The binder, a nanobody, covers a mostly helical surface of a bacterial hemerythrin family protein. Nonpolar side chains make up part of this surface, alongside arginines, acidic residues and a short loop.

Target sequence: MSDIFKWNDEYLIGIDEIDEQHKRLFSIAATFEQAKTDSQSIKALMEVFRYTREHFTLEEEFMKKVNYPGYYEHEQEHETFIDELNDLVADFDNSLEERDKLIALLAHWVVDHICNSDHLISSFVDTKT

Starting binder sequence: QVQLVESGGGLVQAGGSLRLSCAASGRTFKNYILGWFRQAPGKERDIVAAISHTGILKYYADSVKGRFTISRDNAKNTVYLQMNSLKPEDTAVYYCNANGLLRRGSSRKGSWGQGTQVTVSS

In silico complex, binder last:
Amino acid sequence: MSDIFKWNDEYLIGIDEIDEQHKRLFSIAATFEQAKTDSQSIKALMEVFRYTREHFTLEEEFMKKVNYPGYYEHEQEHETFIDELNDLVADFDNSLEERDKLIALLAHWVVDHICNSDHLISSFVDTKT
Amino acid sequence: QVQLVESGGGLVQAGGSLRLSCAASGRTFKNYILGWFRQAPGKERDIVAAISHTGILKYYADSVKGRFTISRDNAKNTVYLQMNSLKPEDTAVYYCNANGLLRRGSSRKGSWGQGTQVTVSS
């Protein structure tokens, strides 16, 4: 089991609902990485899409609720990730090569997006209190 | 933009059969992994079955293995869920979904369709 999708409390942004979904995304990504059969892989991949879609919906609704000024740019990052994920899955055959591409995309997106873009939401909210 | 429309639900007695259909518009359907999900009242939406774009890779939840069969006809842009030996616990709204369809400029809360109701009476 690699450490690539191990949760770290440094990833907390301080918004409970969003943090719980971030933890769940790490868990689902780890499940995909650890899948040993075709059936396990296809299930985990569908769960990645499901949870990503649900998470982006929650996060975007939260950004609107708090009038976050970076809403448009943040929404575009979400759209870019969904496009990249769809492009990789279009030819997915559960080969090591295709699995490695998906794992790399998930690792890059989850860590960079949470650490950089999602943190800006919580920083904005903190300045309003 | 691709839209997915579920159909084929209804009321059926336990032990009966139904065939659900998930029809897609647009040209991107054949490259997608499709899943059937279901949501019973008060429950989360759970994956029931999934099928890869080629039809070779398949998943079934333990609760439906041996009773449900997922298949796809890429020429018709349609995925099917054949449900046999239905039980009251299969009662739910059934949804199909594809790997992360993005709808630029639209509301994101509509990523799920209306679903199709399946009701299994005892």

Residues are numbered sequentially along each chain, without an antibody numbering scheme. All structures and outcomes here are computed predictions, so real binding may differ.

At the start, binder Ile33 in CDR1 rests on a nonpolar patch formed by target Ile42, Leu45, Met46 and Val89. CDR2 meets target Asp38, Lys43 and Asp91, while CDR3 arginines pair with target Glu60 and Glu79.

## Design 1: p.Arg104Tyr

Let's talk about p.Arg104Tyr in CDR3. It leaves predicted binding about the same. Arginine forms a salt bridge with target Glu79, whereas tyrosine finds no lasting partner, and binder Ile33 loses target Val89. The bridge seems dispensable in this pose. The starting design remains the running best.

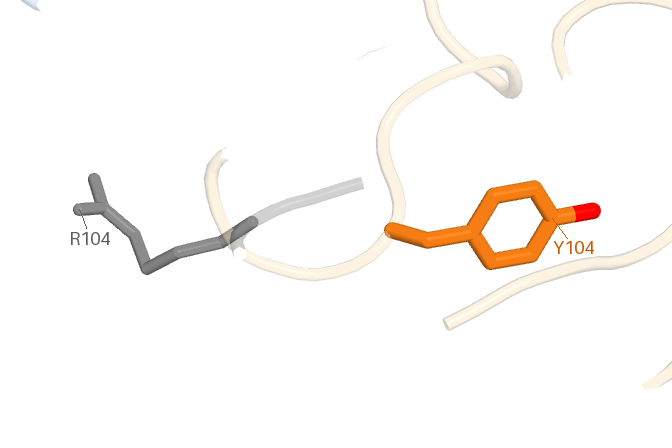
The p.Arg104Tyr site, with the old binder overlaid on the new pose: old side chain gray, new one orange, and no target residues (otherwise blue) near enough to draw. Each close-up shows one of several predicted models, with close polar atoms joined by dashes; the text goes by what most predictions agree on, which may be fewer bonds.

## Design 2: p.Arg104His

I'd call p.Arg104His neutral for predicted binding. The shorter, mostly uncharged histidine only grazes target Glu79. New contacts, from binder His53 to target Ala90 and binder Arg108 to target Arg53, may offset the missing salt bridge. Arginine stays.

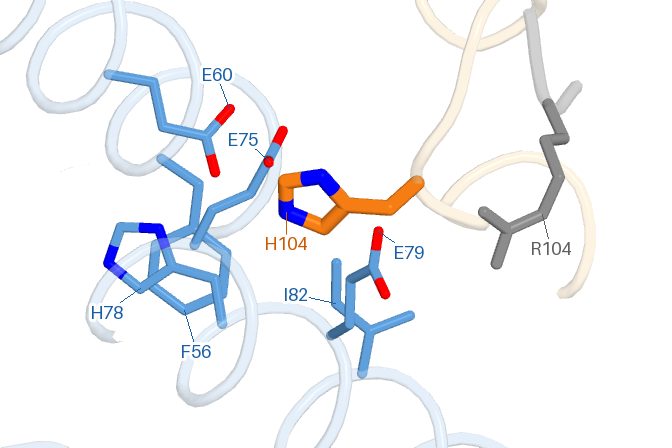
The p.Arg104His site, old binder overlaid on the new pose, with target Glu75, His78 and Glu79.

## Design 3: p.Leu34Met

The thing to know about p.Leu34Met in CDR1 is that it weakens the predicted interaction. Leucine hardly reaches target Met46, and the variant cannot be placed reliably, so contacts offer no explanation. The edit is dropped.

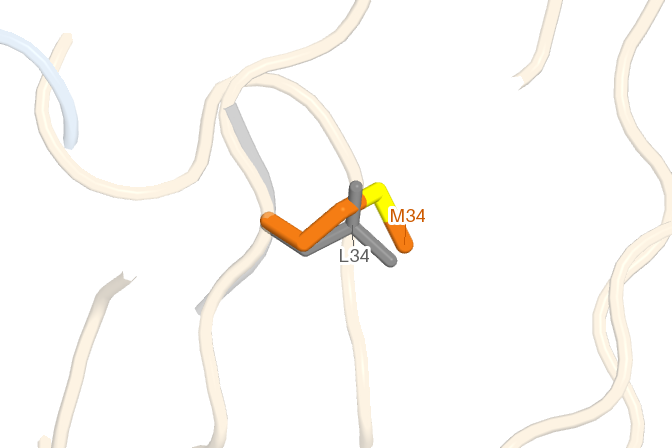
The p.Leu34Met variant overlaid on the earlier pose, with no target residue in range.

## Design 4: p.Gly110Asp

With p.Gly110Asp in CDR3, modelled engagement of the target intensifies. Neither glycine nor aspartate makes a consistent target contact, and binder Arg104 loses its bridge to target Glu79. The contacts leave the gain unexplained, but this becomes the running best.

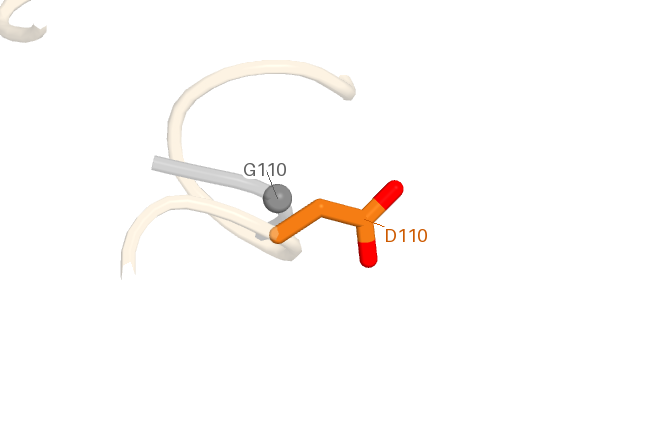
The p.Gly110Asp site, with no target residue close enough to show.

## Design 5: p.Ser107Pro

The predicted affinity conferred by p.Ser107Pro far exceeds that of the running best. Neither residue holds the target steadily from this CDR3 position, but contacts change elsewhere. Binder His53 trades target Asp91 for Phe49 and Val89, and binder Ile56 meets target Asp93. Binder Phe37 and Tyr59 release target Met46 and Ser39, respectively. Proline restricts the backbone and may favor a loop shape that seats the binder better. The edit is kept.

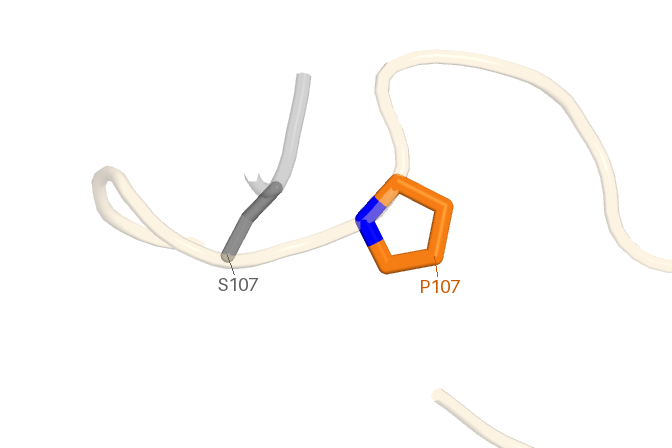
The p.Ser107Pro site, with no target residue in range.

## Design 6: p.Arg104Leu

The binder is altered by p.Arg104Leu, and its predicted grip is greatly loosened. In the running best, arginine now lies against target Glu75 and Glu79, forming a salt bridge to the first and a hydrogen bond from its backbone to the second. Leucine cannot pair with either charge, and the variant has no reliable placement. Arginine may matter more in this setting than when tyrosine and histidine were tolerated. It stays.

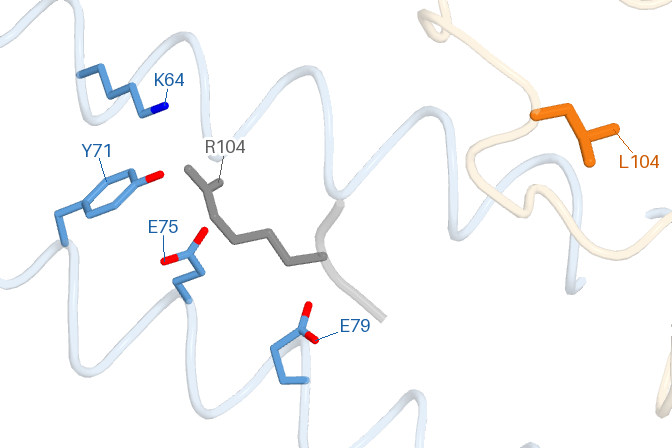
The p.Arg104Leu variant overlaid on the earlier pose, with target Lys64, Tyr71, Glu75 and Glu79.

## Design 7: p.Arg104Met

Let's talk about p.Arg104Met. It badly hurts predicted binding. Methionine is flexible but uncharged, and only brushes target Glu79. The binder shifts: its Phe37 gains target Met46 and Arg50, while its Ile33 and His53 both leave target Phe49. This again suggests that the current pose benefits from positive charge beside these glutamates. The edit is dropped.

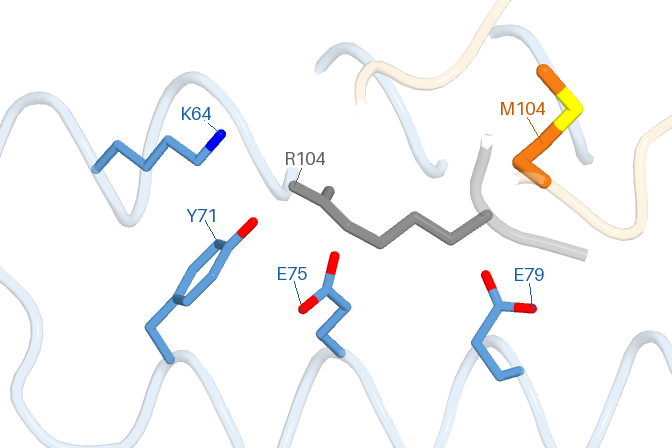
The p.Arg104Met site, with target Lys64, Tyr71, Glu75 and Glu79.

## Design 8: p.Leu101Phe

I'd call p.Leu101Phe in CDR3 a heavy loser for predicted binding. Leucine nestles among target Phe49, Thr52, Arg53 and Leu85, its backbone hydrogen bonding to target Asn86. Of these partners, phenylalanine keeps only Arg53. The larger, rigid ring probably fits poorly, and a new salt bridge from binder Arg104 to target Asp83 does not compensate. Leucine stays.

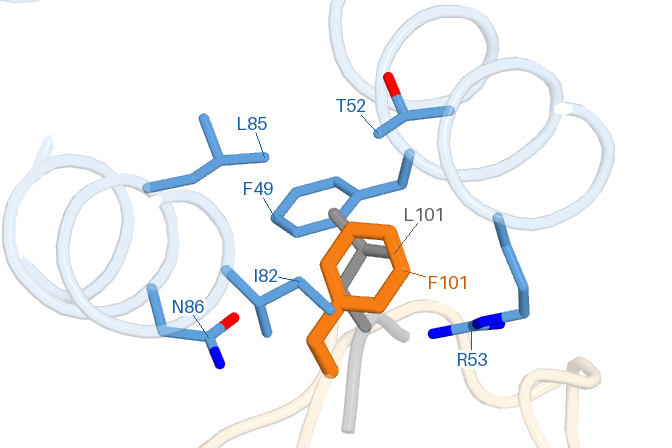
The p.Leu101Phe site, with target Phe49, Thr52, Arg53, Leu85 and Asn86.

## Design 9: p.Thr54Asn

The thing to know about p.Thr54Asn in CDR2 is that it strengthens the modelled interaction. Threonine merely skims target Ala90, Asp91 and Phe92, whereas asparagine hydrogen bonds to the backbone of that phenylalanine. Its amide extends farther than threonine's hydroxyl, which likely brings the target loop within reach. This becomes the running best.

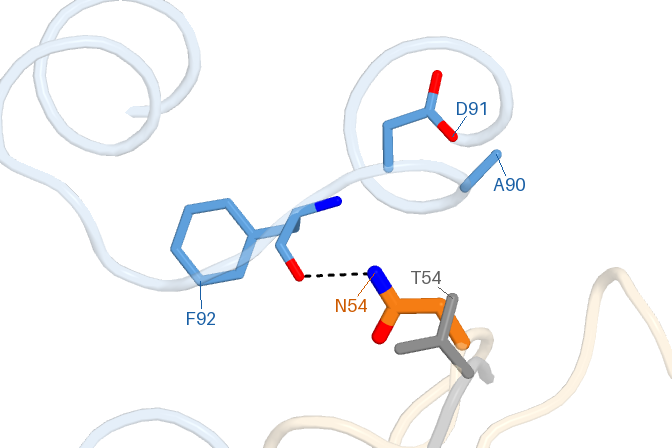
The p.Thr54Asn site, with target Ala90, Asp91 and Phe92.

## Design 10: p.Gly100His

With p.Gly100His in CDR3, predicted engagement wanes. Both residues bond through their backbone to target Arg53, and CDR2 even gains contacts with target Ala90 and Asp91. The contacts do not account for the loss, though a side chain might strain the loop. Glycine stays.

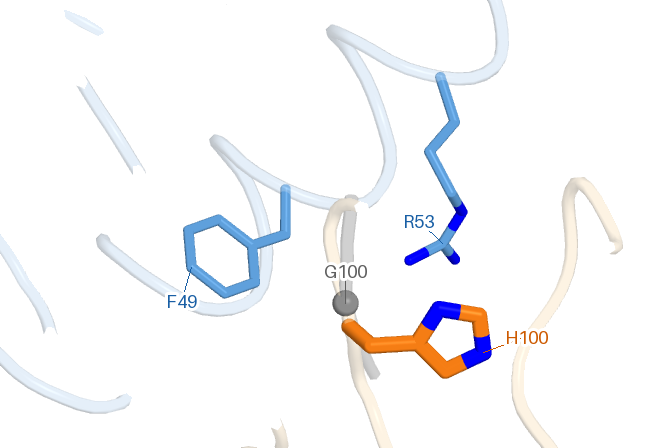
The p.Gly100His site, with target Phe49 and Arg53.

## Design 11: p.Ile51Leu

The expected affinity conferred by p.Ile51Leu trails that of the running best. Either isomer makes only glancing contact with target Ile42 from this CDR2 position, so the cause is unclear. Isoleucine is retained.

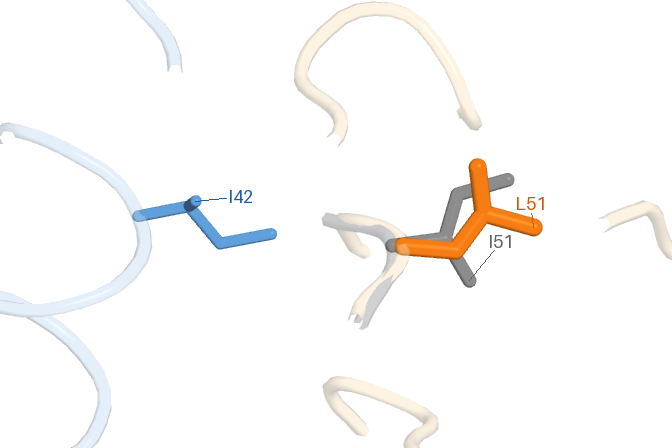
The p.Ile51Leu site, with target Ile42.

## Design 12: p.Lys109Trp

The binder is altered by p.Lys109Trp in CDR3, and its modelled grip loosens. Lysine lightly touches target Arg53, while tryptophan has no steady partner, so its large ring apparently adds no useful packing. Binder His53 and Tyr59 gain target Ala90 and Ser39, respectively, which leaves the loss poorly explained. The edit is dropped.

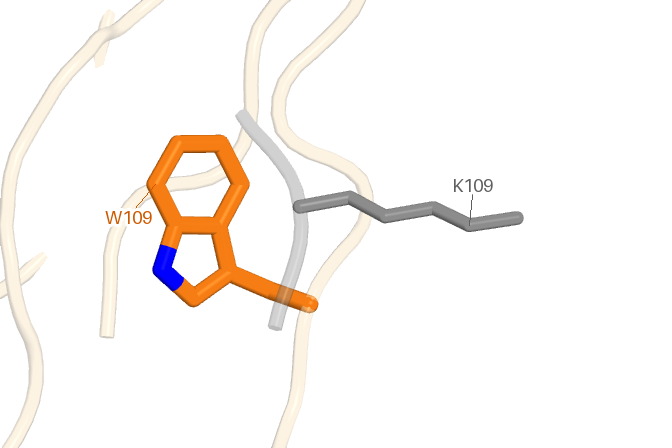
The p.Lys109Trp site, old binder overlaid on the new pose, with no target residue in range.

## Design 13: p.Leu57His

Let's talk about p.Leu57His in CDR2. It hurts predicted binding. Leucine spans target Asp38, Ser41 and Ile42 on a helix and target Phe92, Asp93 and Asn94 in the loop. Histidine still touches target Ile42 and hydrogen bonds to target Asp38, but abandons the loop. The pose moves, bringing binder Asn31 onto target Ala90 and Asp91 and taking binder His53 off target Phe49 and Val89. Leucine's broad packing seems worth more than the new hydrogen bonds, and it stays.

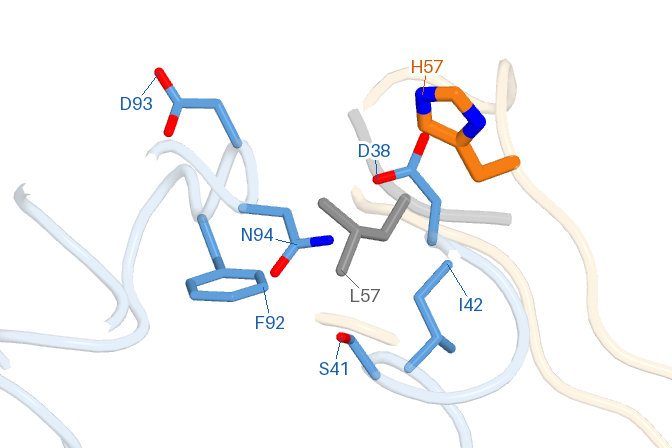
The p.Leu57His site, with target Asp38, Ser41, Ile42, Phe92, Asp93 and Asn94.

## Design 14: p.Asp110Asn

I'd call p.Asp110Asn a loser by a wide margin for predicted binding. Although it had no steady partner when introduced, aspartate now forms salt bridges with target Arg50 and Arg53. Asparagine manages only a hydrogen bond to the latter. Because the two side chains are nearly the same size, lost charge is the likely cause. Aspartate stays.

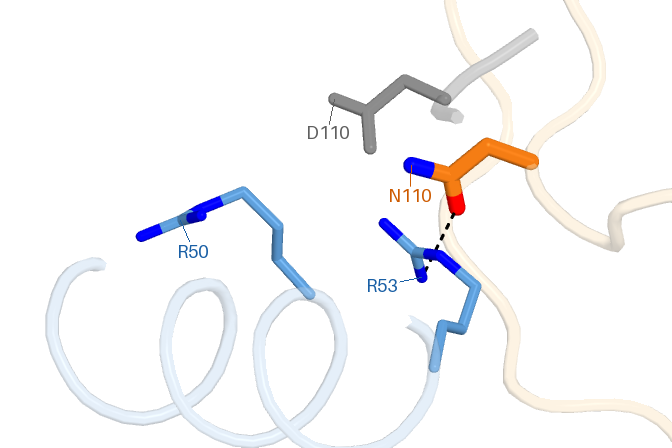
The p.Asp110Asn site, with target Arg50 and Arg53.

## Design 15: p.Gly100Ile

The thing to know about p.Gly100Ile is that it sharply weakens the predicted interaction. As with histidine, the backbone bond to target Arg53 survives, so no lost contact explains the result. Both edits suggest that the loop needs glycine's small size or backbone freedom, with beta-branched isoleucine especially restrictive. The edit is dropped.

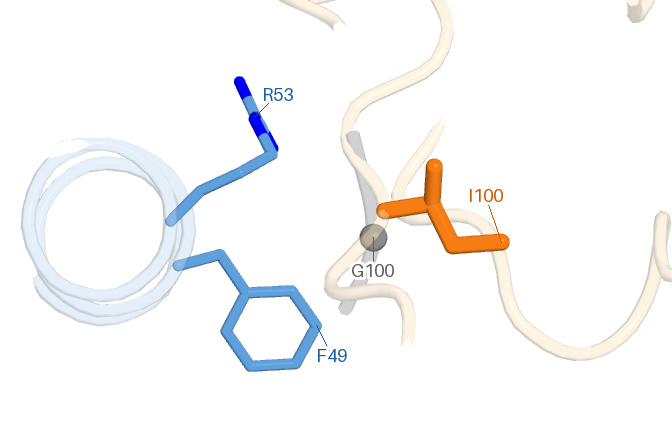
The p.Gly100Ile site, with target Phe49 and Arg53.

## Design 16: p.His53Pro

With p.His53Pro in CDR2, predicted engagement intensifies. Histidine touches target Phe49 and Val89, and proline keeps only the valine. However, neighboring binder Asn54 gains a hydrogen bond to the backbone of target Ala90. Proline may hold the loop so that this asparagine is better placed. The edit is kept.

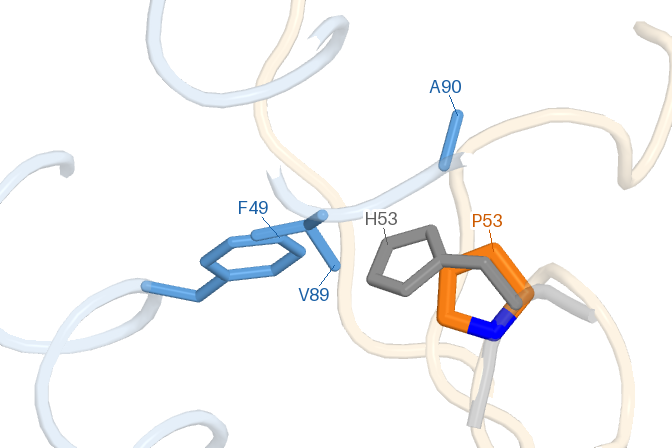
The p.His53Pro site, with target Phe49, Val89 and Ala90.

## What the target favors

The best design overall combines p.Gly110Asp, p.Ser107Pro, p.Thr54Asn and p.His53Pro, and is predicted to bind far better than the start.

Final binder sequence: QVQLVESGGGLVQAGGSLRLSCAASGRTFKNYILGWFRQAPGKERDIVAAISPNGILKYYADSVKGRFTISRDNAKNTVYLQMNSLKPEDTAVYYCNANGLLRRGSPRKDSWGQGTQVTVSS

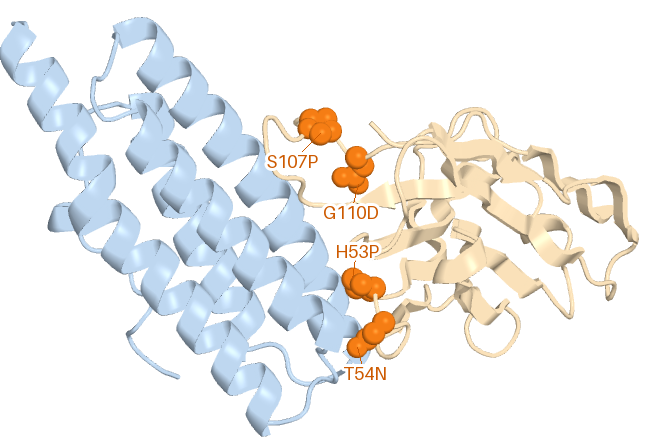
The whole final complex, with the target pale blue, the binder pale orange and the changed side chains as orange spheres.

The predictions favor well-fitting aliphatic side chains on the target's nonpolar surface. Binder Ile33 covers target Ile42, Leu45, Met46 and Phe49, binder Leu57 links helix and loop, and binder Leu101 sits against target Phe49 and Leu85.

Around this core, they favor complementary charge: binder Asp110 against target Arg50 and Arg53, and binder Arg104 beside target Glu79. Binder Arg103 also pairs with target Glu79 and Asp83, and binder Arg108 with target Glu61, though neither position is tested. Binder Asn54 supplies an amide for the target's backbone, while prolines at binder positions 53 and 107 probably help shape the loops.

In the binder, the predictions argue against removing charge at 104 or 110 once this pose is established, putting aromatic rings in place of the leucines at 57 and 101, and adding bulk at 100 or 109. Even conservative edits at 34 and 51 are disfavored, so a residue with little target contact is not necessarily free to change.